A binder at this site has to cover a hydrophobic stretch of helix while accommodating the acidic side chains along its edge. The target was a large polyvalent protein-associated domain-containing protein from Eubacteriales, possibly a single domain of it, and the binder was a nanobody. Every structure and binding outcome described here was computed rather than measured.

Target sequence: MEGMFLPVLSHFQNENIWIASDGKLRYQVSPVTVEKEDGTKEELLIGETWEGPWSREFSEIEAVEEFPMTDDGIEELRAWLILESMDINARPDKSLEENMARREAAIQARKDAENKEEEGN

Starting nanobody: DVQLVESGGGSVQAGGSLRLSCAASGRTSGIMIRAWFRQAPGKEREFVVAIVPSSGYTSYADSVKGRFTISVDNAKDTVYLQMNSLKPEDTAVYYCAAVVLDPDTGDLYLYWGLGTQVTVSS

Modelled complex:
Amino acid sequence: MEGMFLPVLSHFQNENIWIASDGKLRYQVSPVTVEKEDGTKEELLIGETWEGPWSREFSEIEAVEEFPMTDDGIEELRAWLILESMDINARPDKSLEENMARREAAIQARKDAENKEEEGN
Amino acid sequence: DVQLVESGGGSVQAGGSLRLSCAASGRTSGIMIRAWFRQAPGKEREFVVAIVPSSGYTSYADSVKGRFTISVDNAKDTVYLQMNSLKPEDTAVYYCAAVVLDPDTGDLYLYWGLGTQVTVSS
């Protein structure tokens, strides 16, 4: 089993995103800053995973997790990505027809979510 | 090197429960992930659940969510799989697995137990 590569902390501190794959796994790591209830700011890493072969926009995101923007947080994120990779890579291969249907379903789900958000306010 | 030994398999009626154990021995300090897989006759080995023992993060296969629970006793280097509401489709050999980080090289190694049989009768 190959290791799960992640960039060093400064990559994310410079507000860069990381997008990569591990077999059937696809993932994105995004730096974000959130404002807490007391008005202070917290820097986080958001990990998102999905089953390939399509890019994020054409896929259903399967897991989302937050990690502190620290060296320890990157190592926890790495362990989490390896765990998600074991899940996703154990799945049977899908045919092109199955994957095209998954792609169309993801596009439709995003359109439906946008319509609900507009209706609900 | 890490050795993994499963126990707790057996036969139960549908709707029943079983608890599997997996004890790890050897160089266990580098274990990052503990997991359970299963393999039914004529099928490929499939993922059941994994846990990161240090943080408690888990991921469950959809087919077992709400019925199976993984837990860890870090003092005993042992993981457990509590299997409730068992179905005939859960019949398989269950394997525990561990992912270990080699601190010298940064390489990851995957270790497997020999497996324990679970049979669920309708």

Residues are numbered sequentially along each chain, not by an antibody scheme. In the starting model, the nanobody's three CDR loops and its framework residues F37 and F47 lay against a helix bearing the target's A79, W80, I82, L83, M86 and D87. All mutations were in the nanobody, and each trial began from the parent sequence, the best design up to that point.

The first trial, A50L in CDR2, ranked far worse. A50 had rested against the target's L83, and with leucine there the complex could not be modelled confidently. The gap probably had room for little more than a methyl group.

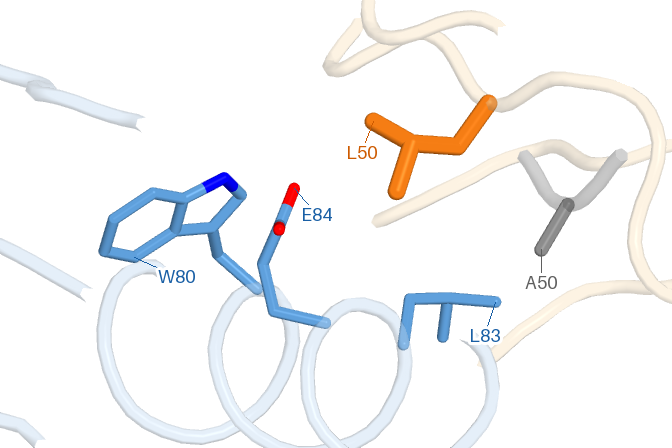
A50L near the target's W80, L83 and E84, with the old side chain in gray, the new one in orange and target residues in blue. In every panel, a dashed line is a polar contact in that particular model; the discussion ignores those that don't recur across predictions.

With M32A in CDR1, the modelled interaction got weaker. Methionine had covered the target's A79, which alanine only grazed. The nanobody's L108 picked up a contact with the target's E2, but this apparently did not replace the lost hydrophobic cover.

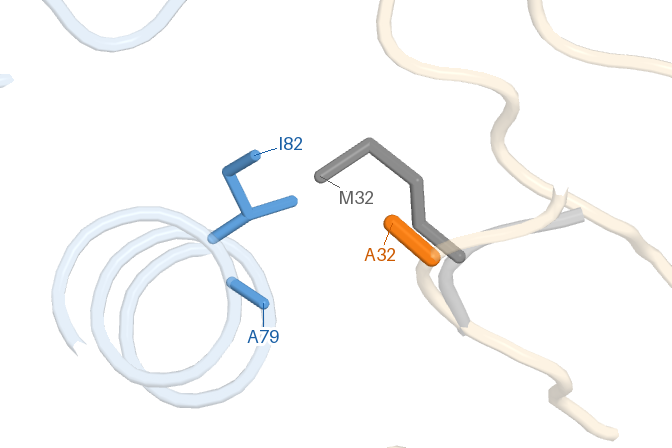
M32A beside the target's A79 and I82.

S59N in CDR2 ranked better and became the parent sequence. Serine had touched the target's L83 and hydrogen-bonded to D87. Asparagine kept both contacts, packed against D87 and added a hydrogen bond to E84, while in CDR1, M32 gained the target's I82 and A35 gained M86. The longer side chain seemed to span this edge of the helix more fully.

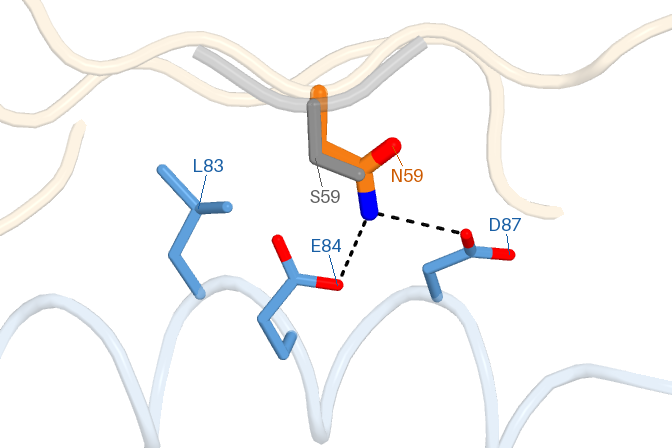
S59N with the target's L83, E84 and D87.

I33W in CDR1 made the modelled interaction far weaker. Isoleucine had nestled among the target's I82, L83 and M86, whereas the tryptophan variant had no reliable placement. An indole ring was probably too large for this central spot.

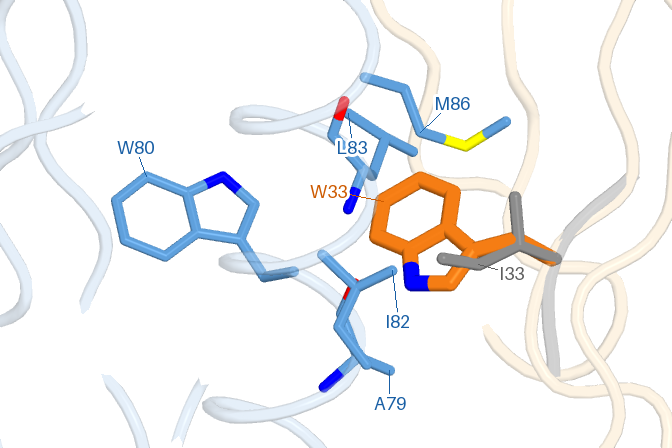
I33W laid onto the earlier design's pose, among the target's A79, W80, I82, L83 and M86.

N59L in CDR2 left the ranking about the same. Leucine gave up the hydrogen bonds to the target's E84 and D87 but lay against both residues and L83. This suggested that filling the space could serve as well as polar pairing.

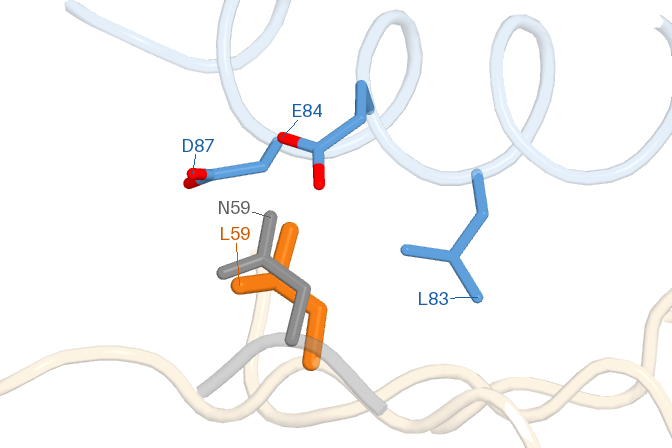
N59L against the target's L83, E84 and D87.

Y57W/G106Y, in CDR2 and CDR3 respectively, ranked far worse. Tryptophan kept the tyrosine's contacts with the target's E65, F67 and W80 and added E76, while Y106 had no lasting contact where glycine had brushed R78. The nanobody's A35 and A50 lost their hold on M86 and L83, so the added bulk may have unseated the core, though neither mutation could be singled out.

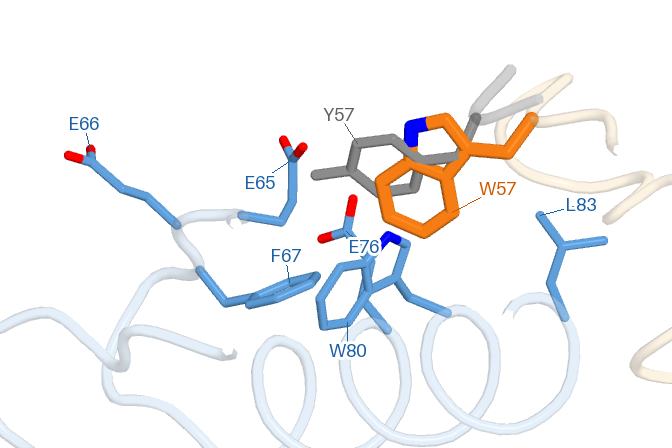
Y57W near the target's E65, F67, E76 and W80.

T58M/G106A, in the same two loops, produced no appreciable change in the modelled interaction. The old residues had only skimmed the target's L83 and R78, and neither replacement held a contact. Both positions appeared peripheral, and the loss of packing between the nanobody's A35 and the target's M86 carried no evident cost.

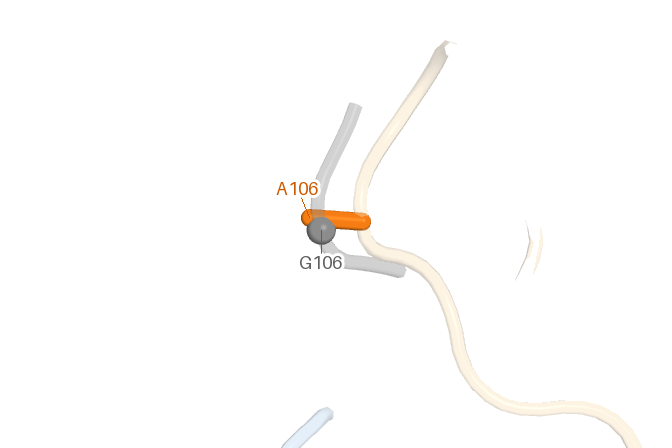
G106A, with no target residue close enough to be drawn.

The modelled interaction got stronger with L101F/L108V in CDR3, and this pair was carried forward. F101 lay against the target's R78, which leucine had scarcely reached, and aromatic rings are good partners for arginine. Position 108 moved from the target's I82 to M1, E2 and G3.

Farther away, the nanobody's Y57 traded the target's F67 for L83 and gained hydrogen bonds to W80 and E84, while M32 and A35 lost their recent contacts. The benefit may have come from this wider resettling and could not be assigned to either mutation.

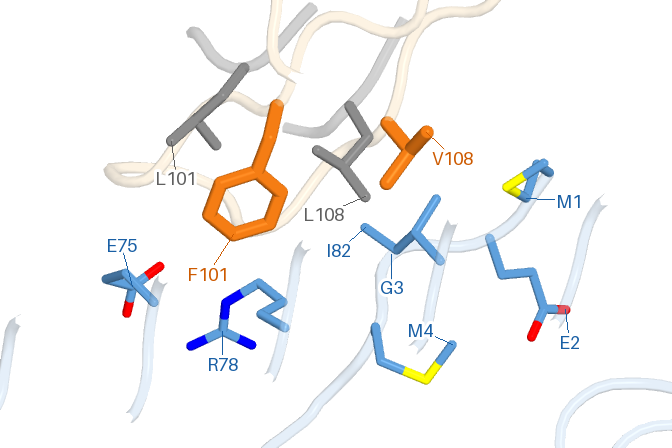
L101F/L108V near the target's M1, E2, G3, R78 and I82.

I33L/A35Q in CDR1 ranked far worse. The nanobody adopted a different pose, with L33 touching the target's A79 and I82 but no longer L83 or M86. Q35 lightly met I82, where alanine had been near M86. Either the altered branching at 33 or the larger polar group at 35 could have disturbed the hydrophobic fit.

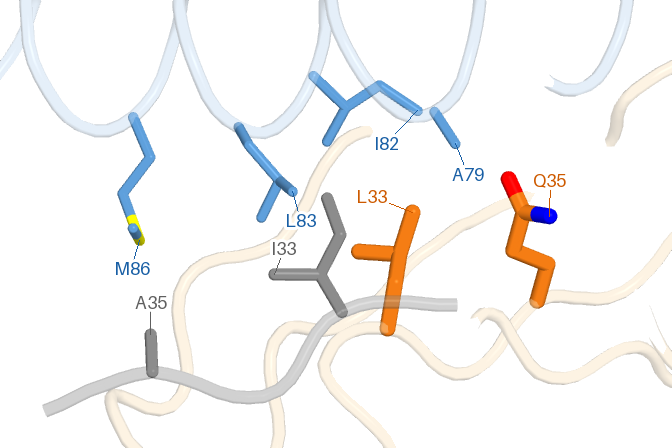
I33L/A35Q with the target's A79, I82, L83 and M86.

M32A/V99I, in CDR1 and CDR3, left the modelled interaction far weaker. A32 lost the target's A79, while I99 touched M86 as valine had. The nanobody's Y57 slipped back to F67, giving up L83 and both hydrogen bonds. M32A had already been unfavorable alone, but V99I may have added to the cost.

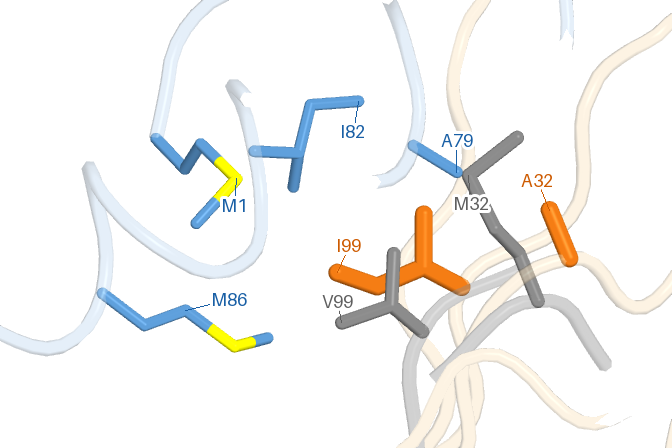
M32A/V99I near the target's M1, A79, I82 and M86.

V52L in CDR2 ranked better and joined the parent sequence. Leucine retained valine's contacts with the target's A79 and L83 and also reached W80, plausibly filling spare hydrophobic space with its extra carbon. The gain came even though the nanobody's F101 no longer rested on R78. In this parent sequence, V108 lay against the target's I82.

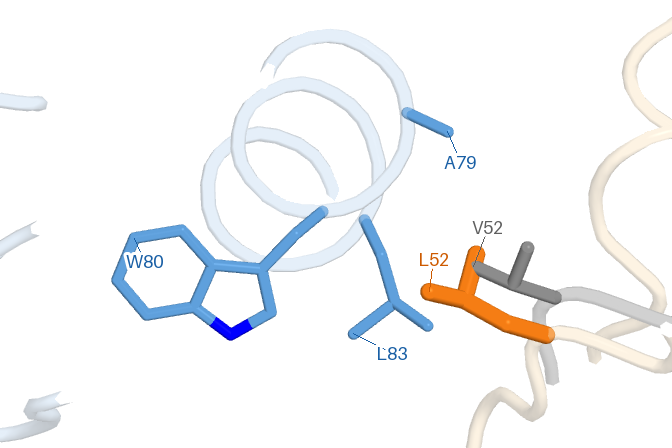
V52L against the target's A79, W80 and L83.

Y57N/V108H, in CDR2 and CDR3, ranked far worse. Tyrosine had packed against the target's E65, W80 and L83 and hydrogen-bonded to W80 and E84, whereas asparagine made only glancing contacts. H108 stayed on I82, and the nanobody's F47 gained A90. The lost contacts pointed toward position 57 as the likelier cause.

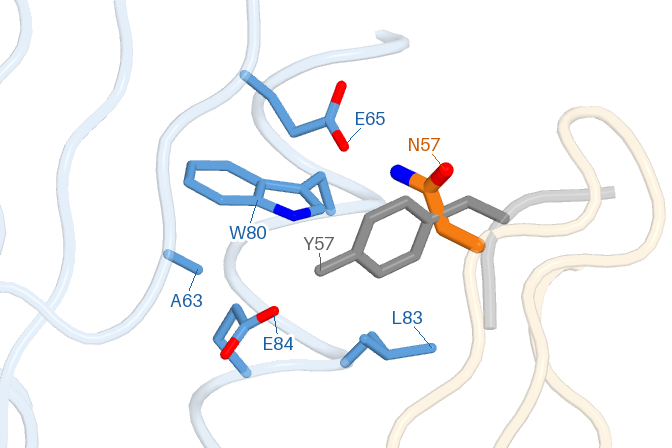
Y57N near the target's E65, W80, L83 and E84.

For L52Y/Y57N, both in CDR2, the modelled interaction was far weaker. No dependable pose emerged. The pair removed the tyrosine's network at 57 and put a large ring where leucine had fitted against the target's A79, W80 and L83, and either change could have contributed.

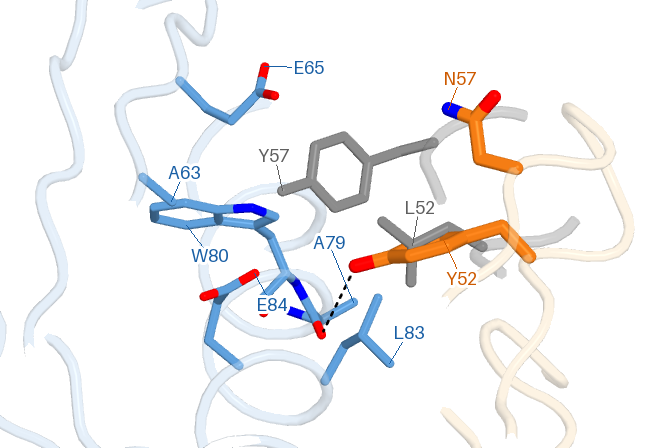
L52Y/Y57N with the target's E65, A79, W80, L83 and E84.

V108H alone, in CDR3, ranked about level with the parent sequence. Histidine touched the target's I82 just as valine did. This tolerance supported the inference that Y57N had caused the drop for Y57N/V108H.

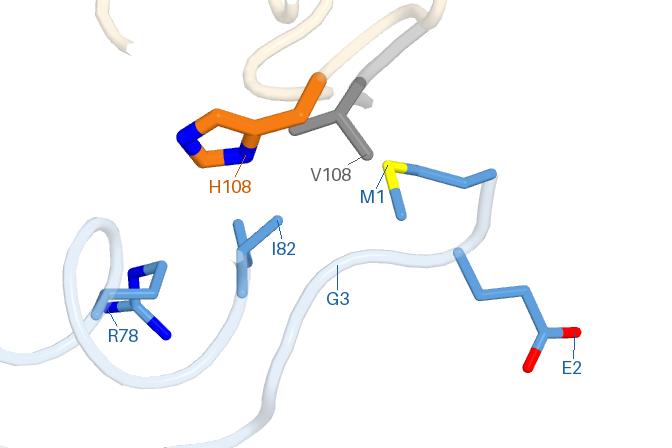
V108H near the target's M1, E2, G3, R78 and I82.

L52F/V99T, in CDR2 and CDR3, ranked far worse. The model gave no trustworthy arrangement of the two proteins. Phenylalanine may have crowded the space beside the target's W80, while threonine introduced a hydroxyl where valine had met the nonpolar I82 and M86. The two effects could not be separated.

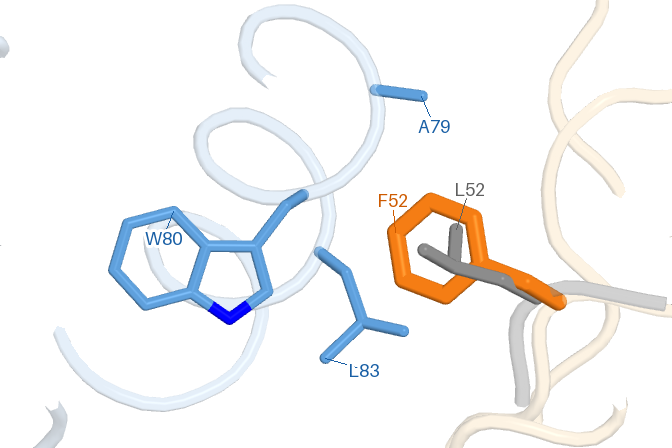
L52F laid onto the earlier design's pose, beside the target's A79, W80 and L83.

N59D in CDR2 left the modelled interaction essentially unchanged. Aspartate packed against the target's L83 and D87, but replaced the hydrogen bonds with a negative charge close to E84 and D87. The contacts did not explain why this repulsion cost so little. As with leucine, size may have mattered more than polarity.

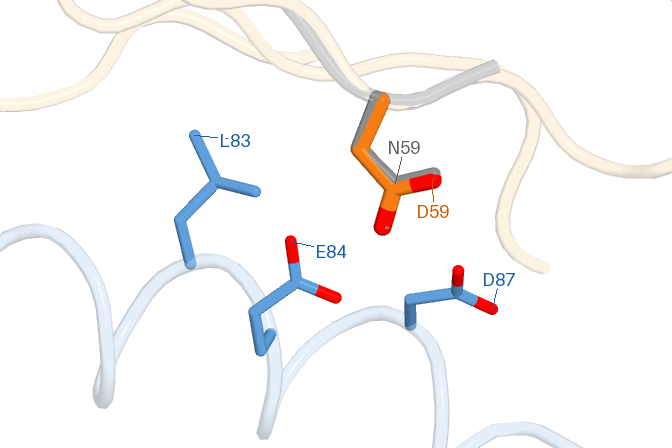
N59D next to the target's L83, E84 and D87.

I51F/Y57I in CDR2 ranked worse. Position 51 remained at the fringe of the target's L83. I57 kept E65 and W80 but lost L83 and both hydrogen bonds, which an aliphatic side chain cannot make. That loss was the more visible explanation, although I51F was not tested alone.

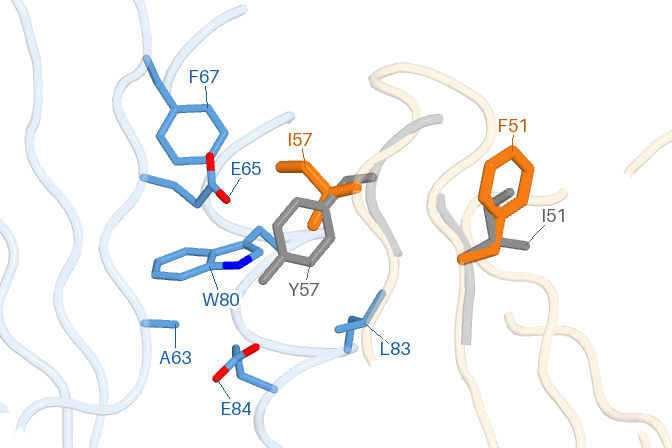
I51F/Y57I near the target's E65, W80, L83 and E84.

With L52F/N59R in CDR2, the modelled interaction became far weaker. Arginine might in principle pair with the target's E84 and D87, but no confident complex was obtained to show it. L52F had also appeared in an earlier variant that lacked a pose, so the result said little about arginine itself.

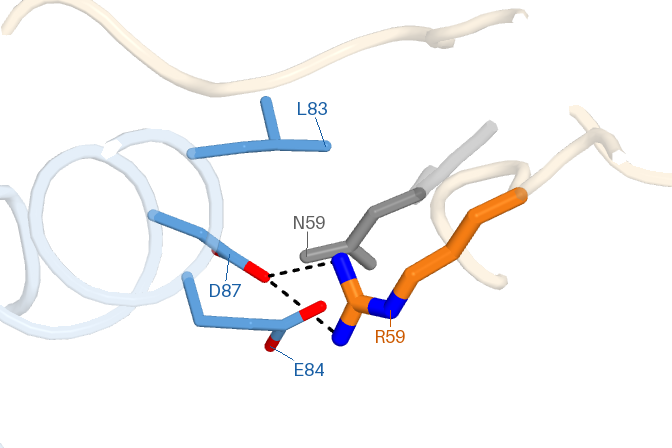
N59R near the target's L83, E84 and D87.

The best design overall carried V52L/S59N/L101F/L108V. It ranked far better than the starting nanobody, and its interface was predicted with confidence.

Final nanobody: DVQLVESGGGSVQAGGSLRLSCAASGRTSGIMIRAWFRQAPGKEREFVVAILPSSGYTNYADSVKGRFTISVDNAKDTVYLQMNSLKPEDTAVYYCAAVVFDPDTGDVYLYWGLGTQVTVSS

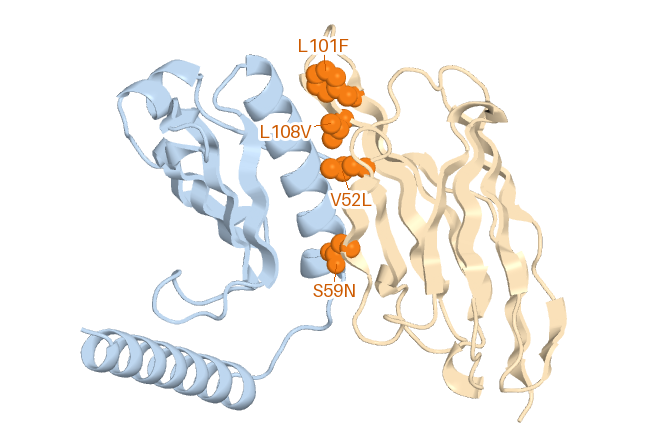
The whole final complex, with the target in pale blue, the nanobody in pale orange and the side chains that differ from the start as orange spheres.

The predictions favored closely fitted hydrophobic cover for the target's A79, W80, I82, L83 and M86. On the nanobody, that meant a long nonpolar side chain at 32, isoleucine at 33, a small residue at 50 and leucine at 52. V99 and the framework's F37 and F47 completed the patch, though none was varied alone. Tyrosine was favored at 57, probably because it combined ring packing with hydrogen bonds to the target's W80 and E84.

The margins allowed more freedom. Beside the target's E84 and D87, position 59 did better with asparagine than serine and accepted leucine or aspartate about equally. F101 and V108 helped as a pair, and histidine could stand in at 108. The predictions argued against shortening M32, replacing Y57, or adding bulk at 33 or 50. Aromatic rings at 52 also looked unfavorable, although they were only tried alongside other mutations.